# Side-chain replacements in an antibody Fv against ribonuclease P protein

The target is the ribonuclease P protein component from Synechococcus sp.

Target sequence: MVLPASMRLRGHRCFSRLHRSQRRHHGKWMVLRQIKRDRTLLRSELRSQHDTTCRCALVISNKVSKRAVRRNRLRRLLHNHLRQRLEQRTDLAGTWLLFSLRPDAAEAEPAQLLEECDSLLKIAGLER

Starting Fv and first template, with heavy and light chains each numbered sequentially: VH: QITLKESGPTLVKPTQTLTLTCTVSGFSLTSRSVHWIRQPPGKALEWLGVIYSTGDTRYNAAFMSRLTITKDNSKNQVVLTMNNMDPVDTATYYCARVGNDILAFGYWGQGTLVTVSS VL: DIQMTQSPSSLSASVGDRVTITCKASQDVQEWLAWYQQKPGKAPKLLIYDADSRYTGVPDRFSGSGYGTDFTFTISSLQPEDIATYFCQQVEALGRTFGQGTKLEIK

Predicted starting complex, target first:
């Protein structure tokens, strides 16, 4: 929602591939999945785009909250944080990331969600 | 509809361990977290900790060395255990739950006063 | 830890007055601030969440505003039943810190 277009990962095929990734990192409130970019999964008009950093997607299901307003607030919180942490990371070009929130995330303090996000990036080898 | 109720001893001697039980109704401990908060007489409320639906816990750093929160999902009970009680721990103890889709506490028990003295 | 400081610690006002209480956080808590009412011998009652949103069943005379570190709670027209202590609370970070309270009396 609030990620710049250069950092957005979109497309059902990309998400399906990430869900099958063995590179998974589990936290209390979210799961981080990662893969190397696979251009064959992109729509043809997007296959030649260069990346300036990694691309990210964030999954927040109705199990986290049935209210769209609440899910959108969580999305804005995490997207702003990811942009701040990753937007200038040219060394991460060609990496795709998927963050999936667990239902308990709706009750966690915002600072705790962001701290876990950073911890997962570190465990994944993506933090400087 | 949604209720929380604290129970346990009202008088504890210094150095003893306090055990309080929060019995919940109208929601499931498998889907919602429960928090403990206390209020010394005439003073501010102090957040003590939380047990999440998964059973994971988080504690206020000031209390974490002597505080344990556990639960029994089937009995709808959340248990606070606090070791090495001191007269300064005299307070009303509450259990609470966040309101739907917010982080603030929308549901509170009535509280139980625990006095710590010889 | 994030400290929450309320002003004033007590105040007296007449029925119909506009009452204002402030709360200052020692660190940025964004909108993650709540206001509670507590009457003697009772548990706190949530009035405002997310700095400016009224909780269900809360009368329109109660409102909140602010973002970041400086927050204001207002009763637009004080009623006799509003005698209570009012607390702010940050829920941005672990610790979920409460302010020390403002005791409101009717003169």

All structures and binding effects here are computed predictions, and none is an experimental measurement.

## Trial 1

Light W32, in CDR-L1, rests against target P110. Does light W32->P damage the interface?

Yes, predicted binding suffers severely, and the template stays. The variant cannot be placed reliably on the target. Proline removes a broad aromatic surface and constrains the backbone, and either could be responsible.

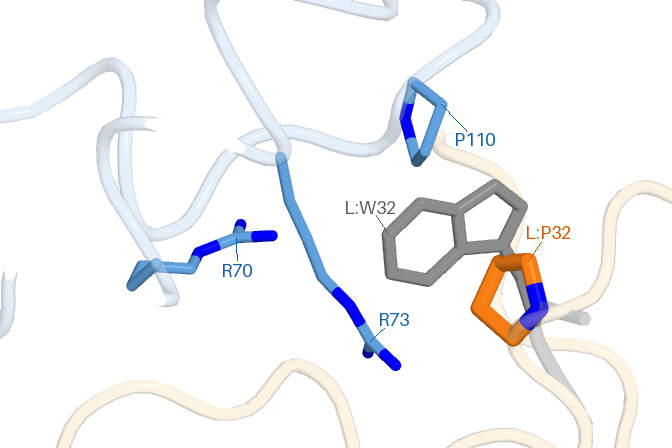
Light W32->P laid onto the template's pose, with the old side chain gray, the new one orange and target R70, R73 and P110 blue. The close-ups each come from a single predicted structure, whose polar contacts are dashed; the text goes by what most predictions agree on, which may be fewer bonds.

## Trial 2

Light Q30, in CDR-L1, makes no consistent contact with the target. Does light Q30->R strengthen the binder's hold?

Yes, modelled binding strengthens, and this variant becomes the template. The arginine only grazes target L77, P110, A111 and L114, so its contacts do not clearly explain the gain.

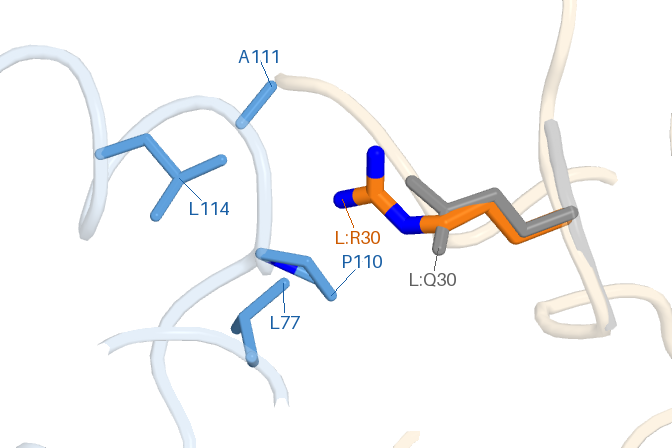
Light Q30->R beside target L77, P110, A111 and L114.

## Trial 3

Light D50, in CDR-L2, lies against target R73 in a salt bridge, while light V91, in CDR-L3, brushes target E109 and P110. Would you regret ordering light D50->Q with light V91->M?

Not really: predicted binding is about the same, and the template is kept. Glutamine hydrogen-bonds to target R73, methionine touches as lightly as valine did, and light R96 loses its hydrogen bond to the backbone of target E107. A neutral polar partner may be enough for target R73.

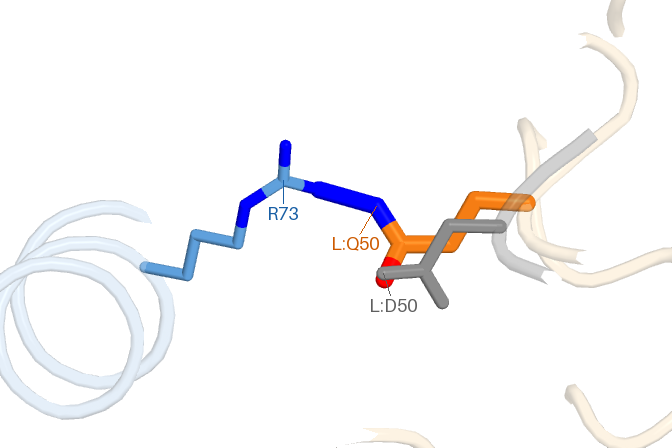
Light D50->Q next to target R73.

## Trial 4

Heavy D56, in CDR-H2, just reaches target K28. Heavy D101, in CDR-H3, hydrogen-bonds to target S65 and sits against target R67 in a salt bridge. Does combining heavy D56->E and heavy D101->V enhance affinity over the template?

No, computed affinity is diminished, and neither replacement is kept. Glutamate gains a salt bridge with target K28, and heavy Y52 and T54 pick up contacts with target D104. Valine still touches target R67 but makes neither polar bond. That loss may outweigh the gains, though this trial cannot separate the two replacements.

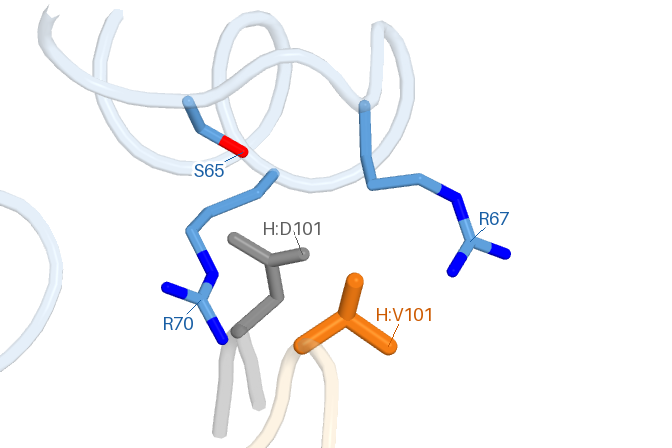
Heavy D101->V among target S65, R67 and R70.

## Trial 5

Heavy V98, in CDR-H3, presses against target E107. Can you tell whether heavy V98->L harms the interface?

Binding is expected to hold about level, and the template is unchanged. Leucine meets the same glutamate, and heavy Y52 gains contact with target D104. The site seems to accept either aliphatic side chain.

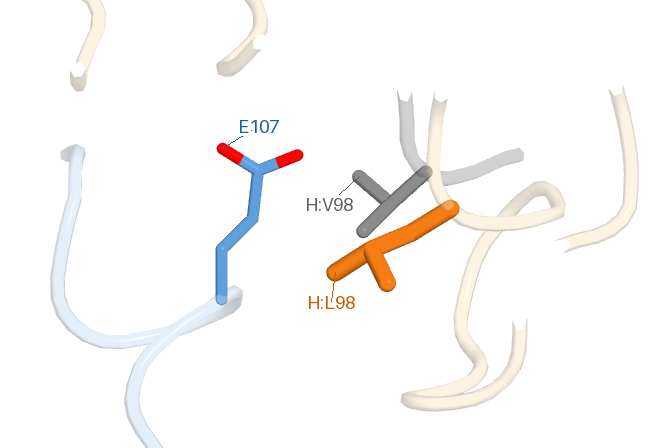
Heavy V98->L against target E107.

## Trial 6

Heavy S53, in CDR-H2, has only a glancing contact with target D104. Does heavy S53->K tighten the grip on the target?

No, predicted binding stays roughly where it was, so serine remains. Lysine hydrogen-bonds to the backbone of target K63 and V64 and leans on target P103, while heavy Y52 and T54 engage target D104. However, heavy D101 loses its hydrogen bond to target S65. That loss, and the cost of immobilizing a flexible lysine, may offset the additions.

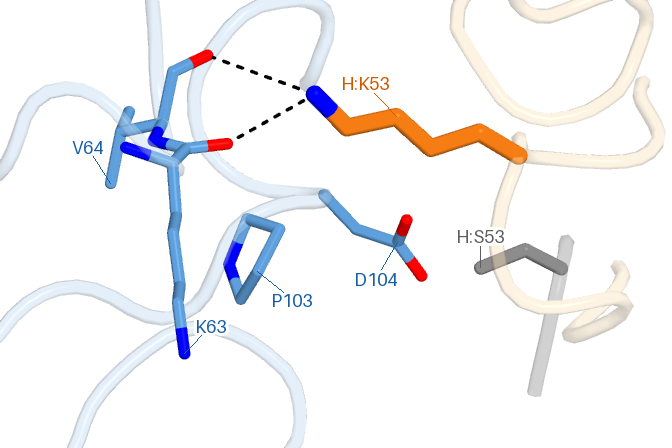
Heavy S53->K with target K63, V64, P103 and D104.

## Trial 7

Heavy V98 contacts target E107, whereas light G95, in CDR-L3, has no lasting target contact. Is heavy V98->L with light G95->P an order you would regret?

No, predicted binding improves, and both replacements enter the template. Leucine stays against target E107, and proline makes no regular contact. Elsewhere, heavy D56 gains a salt bridge with target K28, light W32 meets target R73, and light L94 meets target E109, while light R96 loses its bond to the backbone of target E107.

Since leucine alone made little difference, proline probably matters, by itself or together with leucine. It may stiffen CDR-L3 in a shape that suits the target.

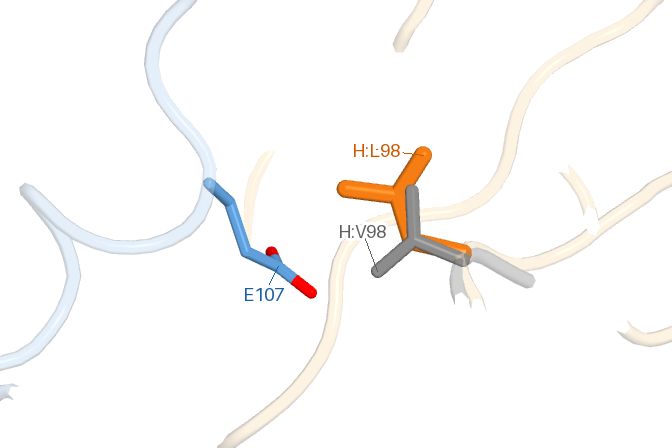
Heavy V98->L, one of the paired replacements, beside target E107.

## Trial 8

Heavy L98 now lies against target E107. Does the heavy L98->R variant show higher affinity than the template?

No, predicted affinity falls sharply, and leucine stays. No dependable bound arrangement emerges. Although a nearby glutamate might seem to invite arginine, this site probably lacks the room or access to water that a long, charged side chain needs.

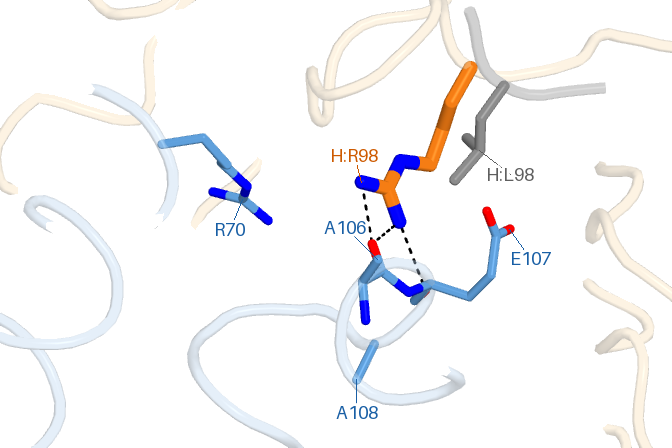
Heavy L98->R near target R70, A106, E107 and A108.

## Trial 9

Light L94, in CDR-L3, rests on target E109 and Q112, and its backbone hydrogen-bonds to the latter. Does light L94->N damage the interface?

Yes, modelled binding suffers, and the replacement is dropped. Asparagine keeps those contacts and adds a hydrogen bond to target E109, so the contacts alone do not explain the decline. Perhaps that bond fails to repay the cost of stripping water from an amide and losing leucine's nonpolar surface.

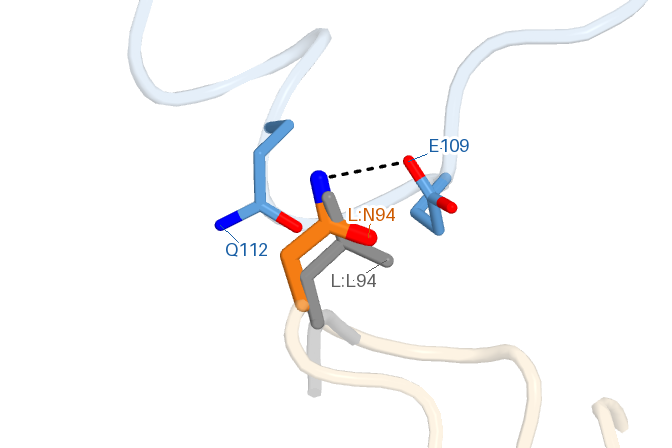
Light L94->N alongside target E109 and Q112.

## Trial 10

Heavy D101 hydrogen-bonds to target S65 and lies against target R67, to which its backbone also bonds. Does heavy D101->R strengthen the binder's hold?

No, predicted binding gets weaker, and aspartate is retained. Arginine still touches target R67, but the hydrogen bonds disappear and two positive charges sit close together. Repulsion from this basic loop probably contributes.

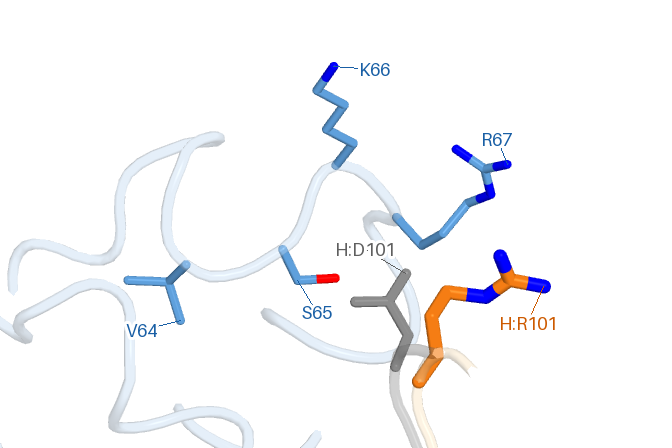
Heavy D101->R facing target V64, S65, K66 and R67.

## Trial 11

Light A93, in CDR-L3, skims target E109, A111 and Q112. Would ordering light A93->Q be cause for regret?

Not really: computed binding is essentially unchanged, and the template stands. Glutamine touches the same residues just as faintly, suggesting that its extra length finds nothing useful to engage.

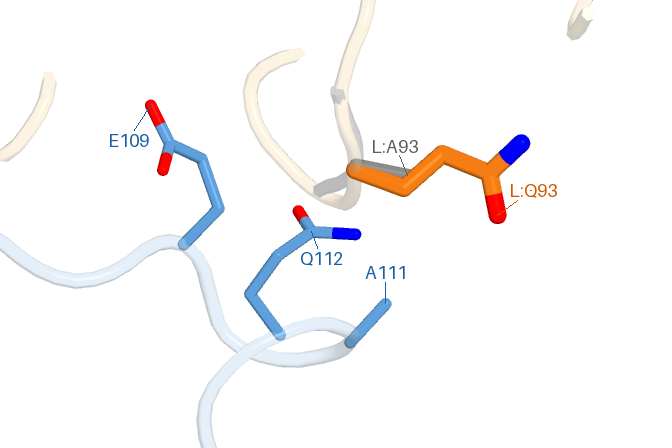
Light A93->Q near target E109, A111 and Q112.

## Trial 12

Heavy D101 still bonds to target S65 and contacts target R67 through packing and a backbone hydrogen bond. Does heavy D101->Y enhance affinity over the template?

No, predicted affinity is comparable, and aspartate stays. Tyrosine gives up those hydrogen bonds but spreads across target S65, K66 and R67. Target K28 also gains a hydrogen bond from heavy T54 and is no longer close to the like charge of heavy R58. Broad aromatic contact may substitute for polar bonds here, so a negative charge appears optional.

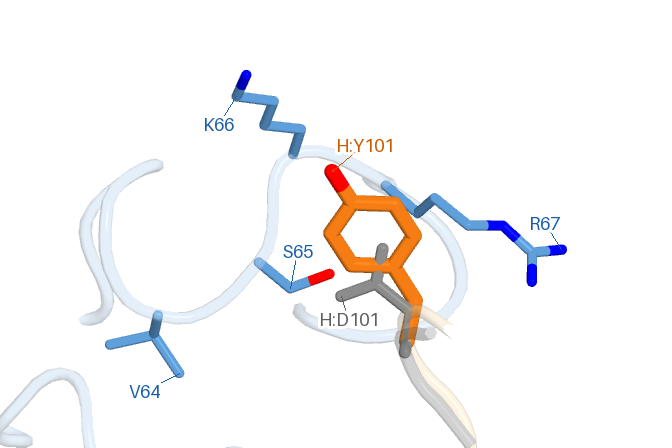
Heavy D101->Y along target V64, S65, K66 and R67.

## Trial 13

Light R96, in CDR-L3, sits against target E109 and forms a salt bridge with it. Does light R96->K harm the interface?

No, binding is predicted to hold, though the template keeps arginine. Lysine preserves both interactions, suggesting that either positive side chain can serve. Around target K28, heavy T54 gains a hydrogen bond, heavy D56 loses its packing, and heavy R58 is no longer close.

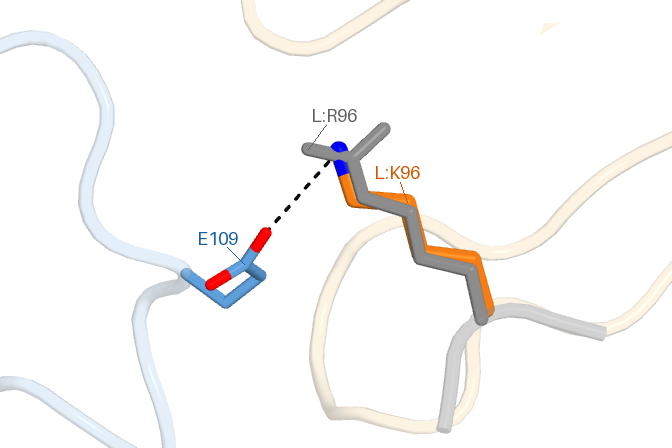
Light R96->K opposite target E109.

## Trial 14

Light L94 lies across target E109 and Q112, with a backbone hydrogen bond to the glutamine. Does light L94->Y make the binder hold more firmly?

No, predicted binding becomes far weaker, and leucine remains. The complex cannot be modelled with confidence. The rigid ring may be too large, which, together with the asparagine result, suggests a site suited to a medium-sized nonpolar residue.

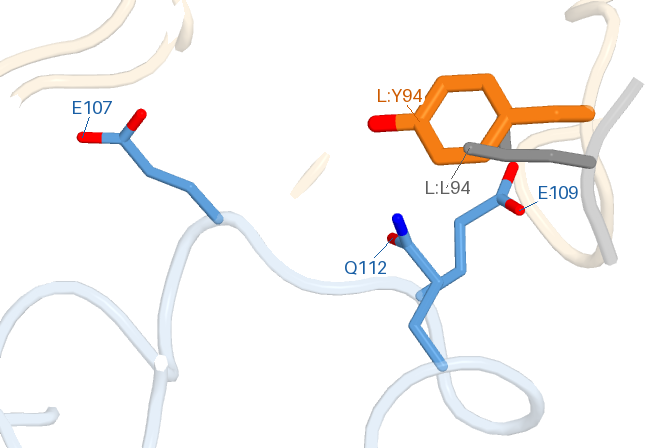
Light L94->Y with target E107, E109 and Q112.

## Trial 15

Light E92, in CDR-L3, meets target A111 through a hydrogen bond between their backbones. Would you regret ordering light E92->F?

No, modelled binding improves, and this variant becomes the template. Phenylalanine keeps the backbone bond and settles against target P110 and A111, probably covering their nonpolar surfaces better than glutamate can. Heavy Y52 and R58 gain hydrogen bonds to target Q112 as light L94 loses its own, and heavy D101 adds packing with target S65.

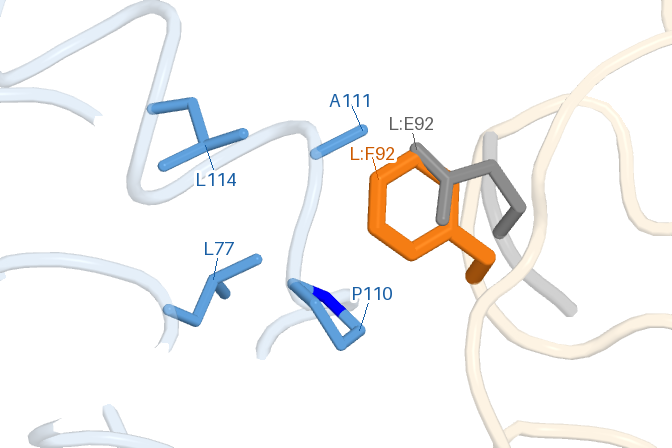
Light E92->F beside target L77, P110, A111 and L114.

## The resulting design

The best design overall carries heavy V98->L with light Q30->R, E92->F and G95->P, and is predicted to bind far better than the starting Fv.

Final sequence: VH: QITLKESGPTLVKPTQTLTLTCTVSGFSLTSRSVHWIRQPPGKALEWLGVIYSTGDTRYNAAFMSRLTITKDNSKNQVVLTMNNMDPVDTATYYCARLGNDILAFGYWGQGTLVTVSS VL: DIQMTQSPSSLSASVGDRVTITCKASQDVREWLAWYQQKPGKAPKLLIYDADSRYTGVPDRFSGSGYGTDFTFTISSLQPEDIATYFCQQVFALPRTFGQGTKLEIK

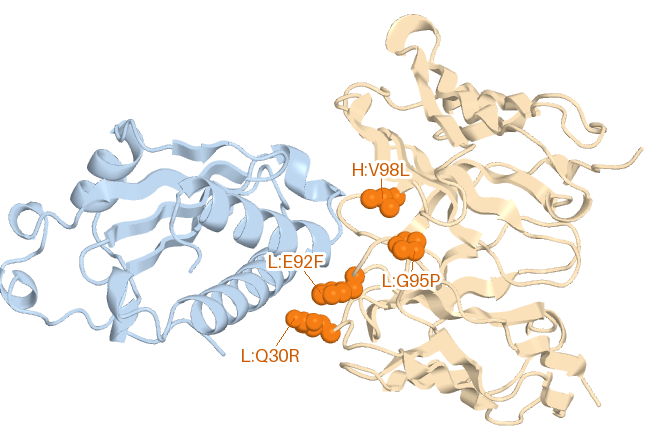
The whole final complex, with the target pale blue, the binder pale orange and side chains that differ from the start as orange spheres.

## What this target wants from a binder

The predictions favor a binder that covers target E107 through Q112. Aromatic residues at light 32 and 92, along with heavy L103, contact target P110. Medium-sized aliphatic side chains suit heavy 98, where valine or leucine serves, and light 94, where leucine fares best of those tried. The target's glutamates take polar partners: heavy R32 and S33, both left unvaried, for E107, and arginine or lysine at light 96 for E109.

The target's basic residues meet acidic ones in the final model. Heavy D101 pairs with target R67 and R70, light D50 with R67 and R73, light E31 with R73 and R76, and heavy D56 with K28. Some of these charges appear replaceable, since tyrosine is tolerated at heavy 101, as is glutamine at light 50 alongside methionine at light 91. The predictions also favor arginine at light 30 and, in the presence of heavy L98, proline at light 95, despite little direct contact.

They argue most strongly against proline at light 32, arginine at heavy 98 and tyrosine at light 94. They also disfavor asparagine at light 94, arginine at heavy 101, and valine at heavy 101 combined with glutamate at heavy 56.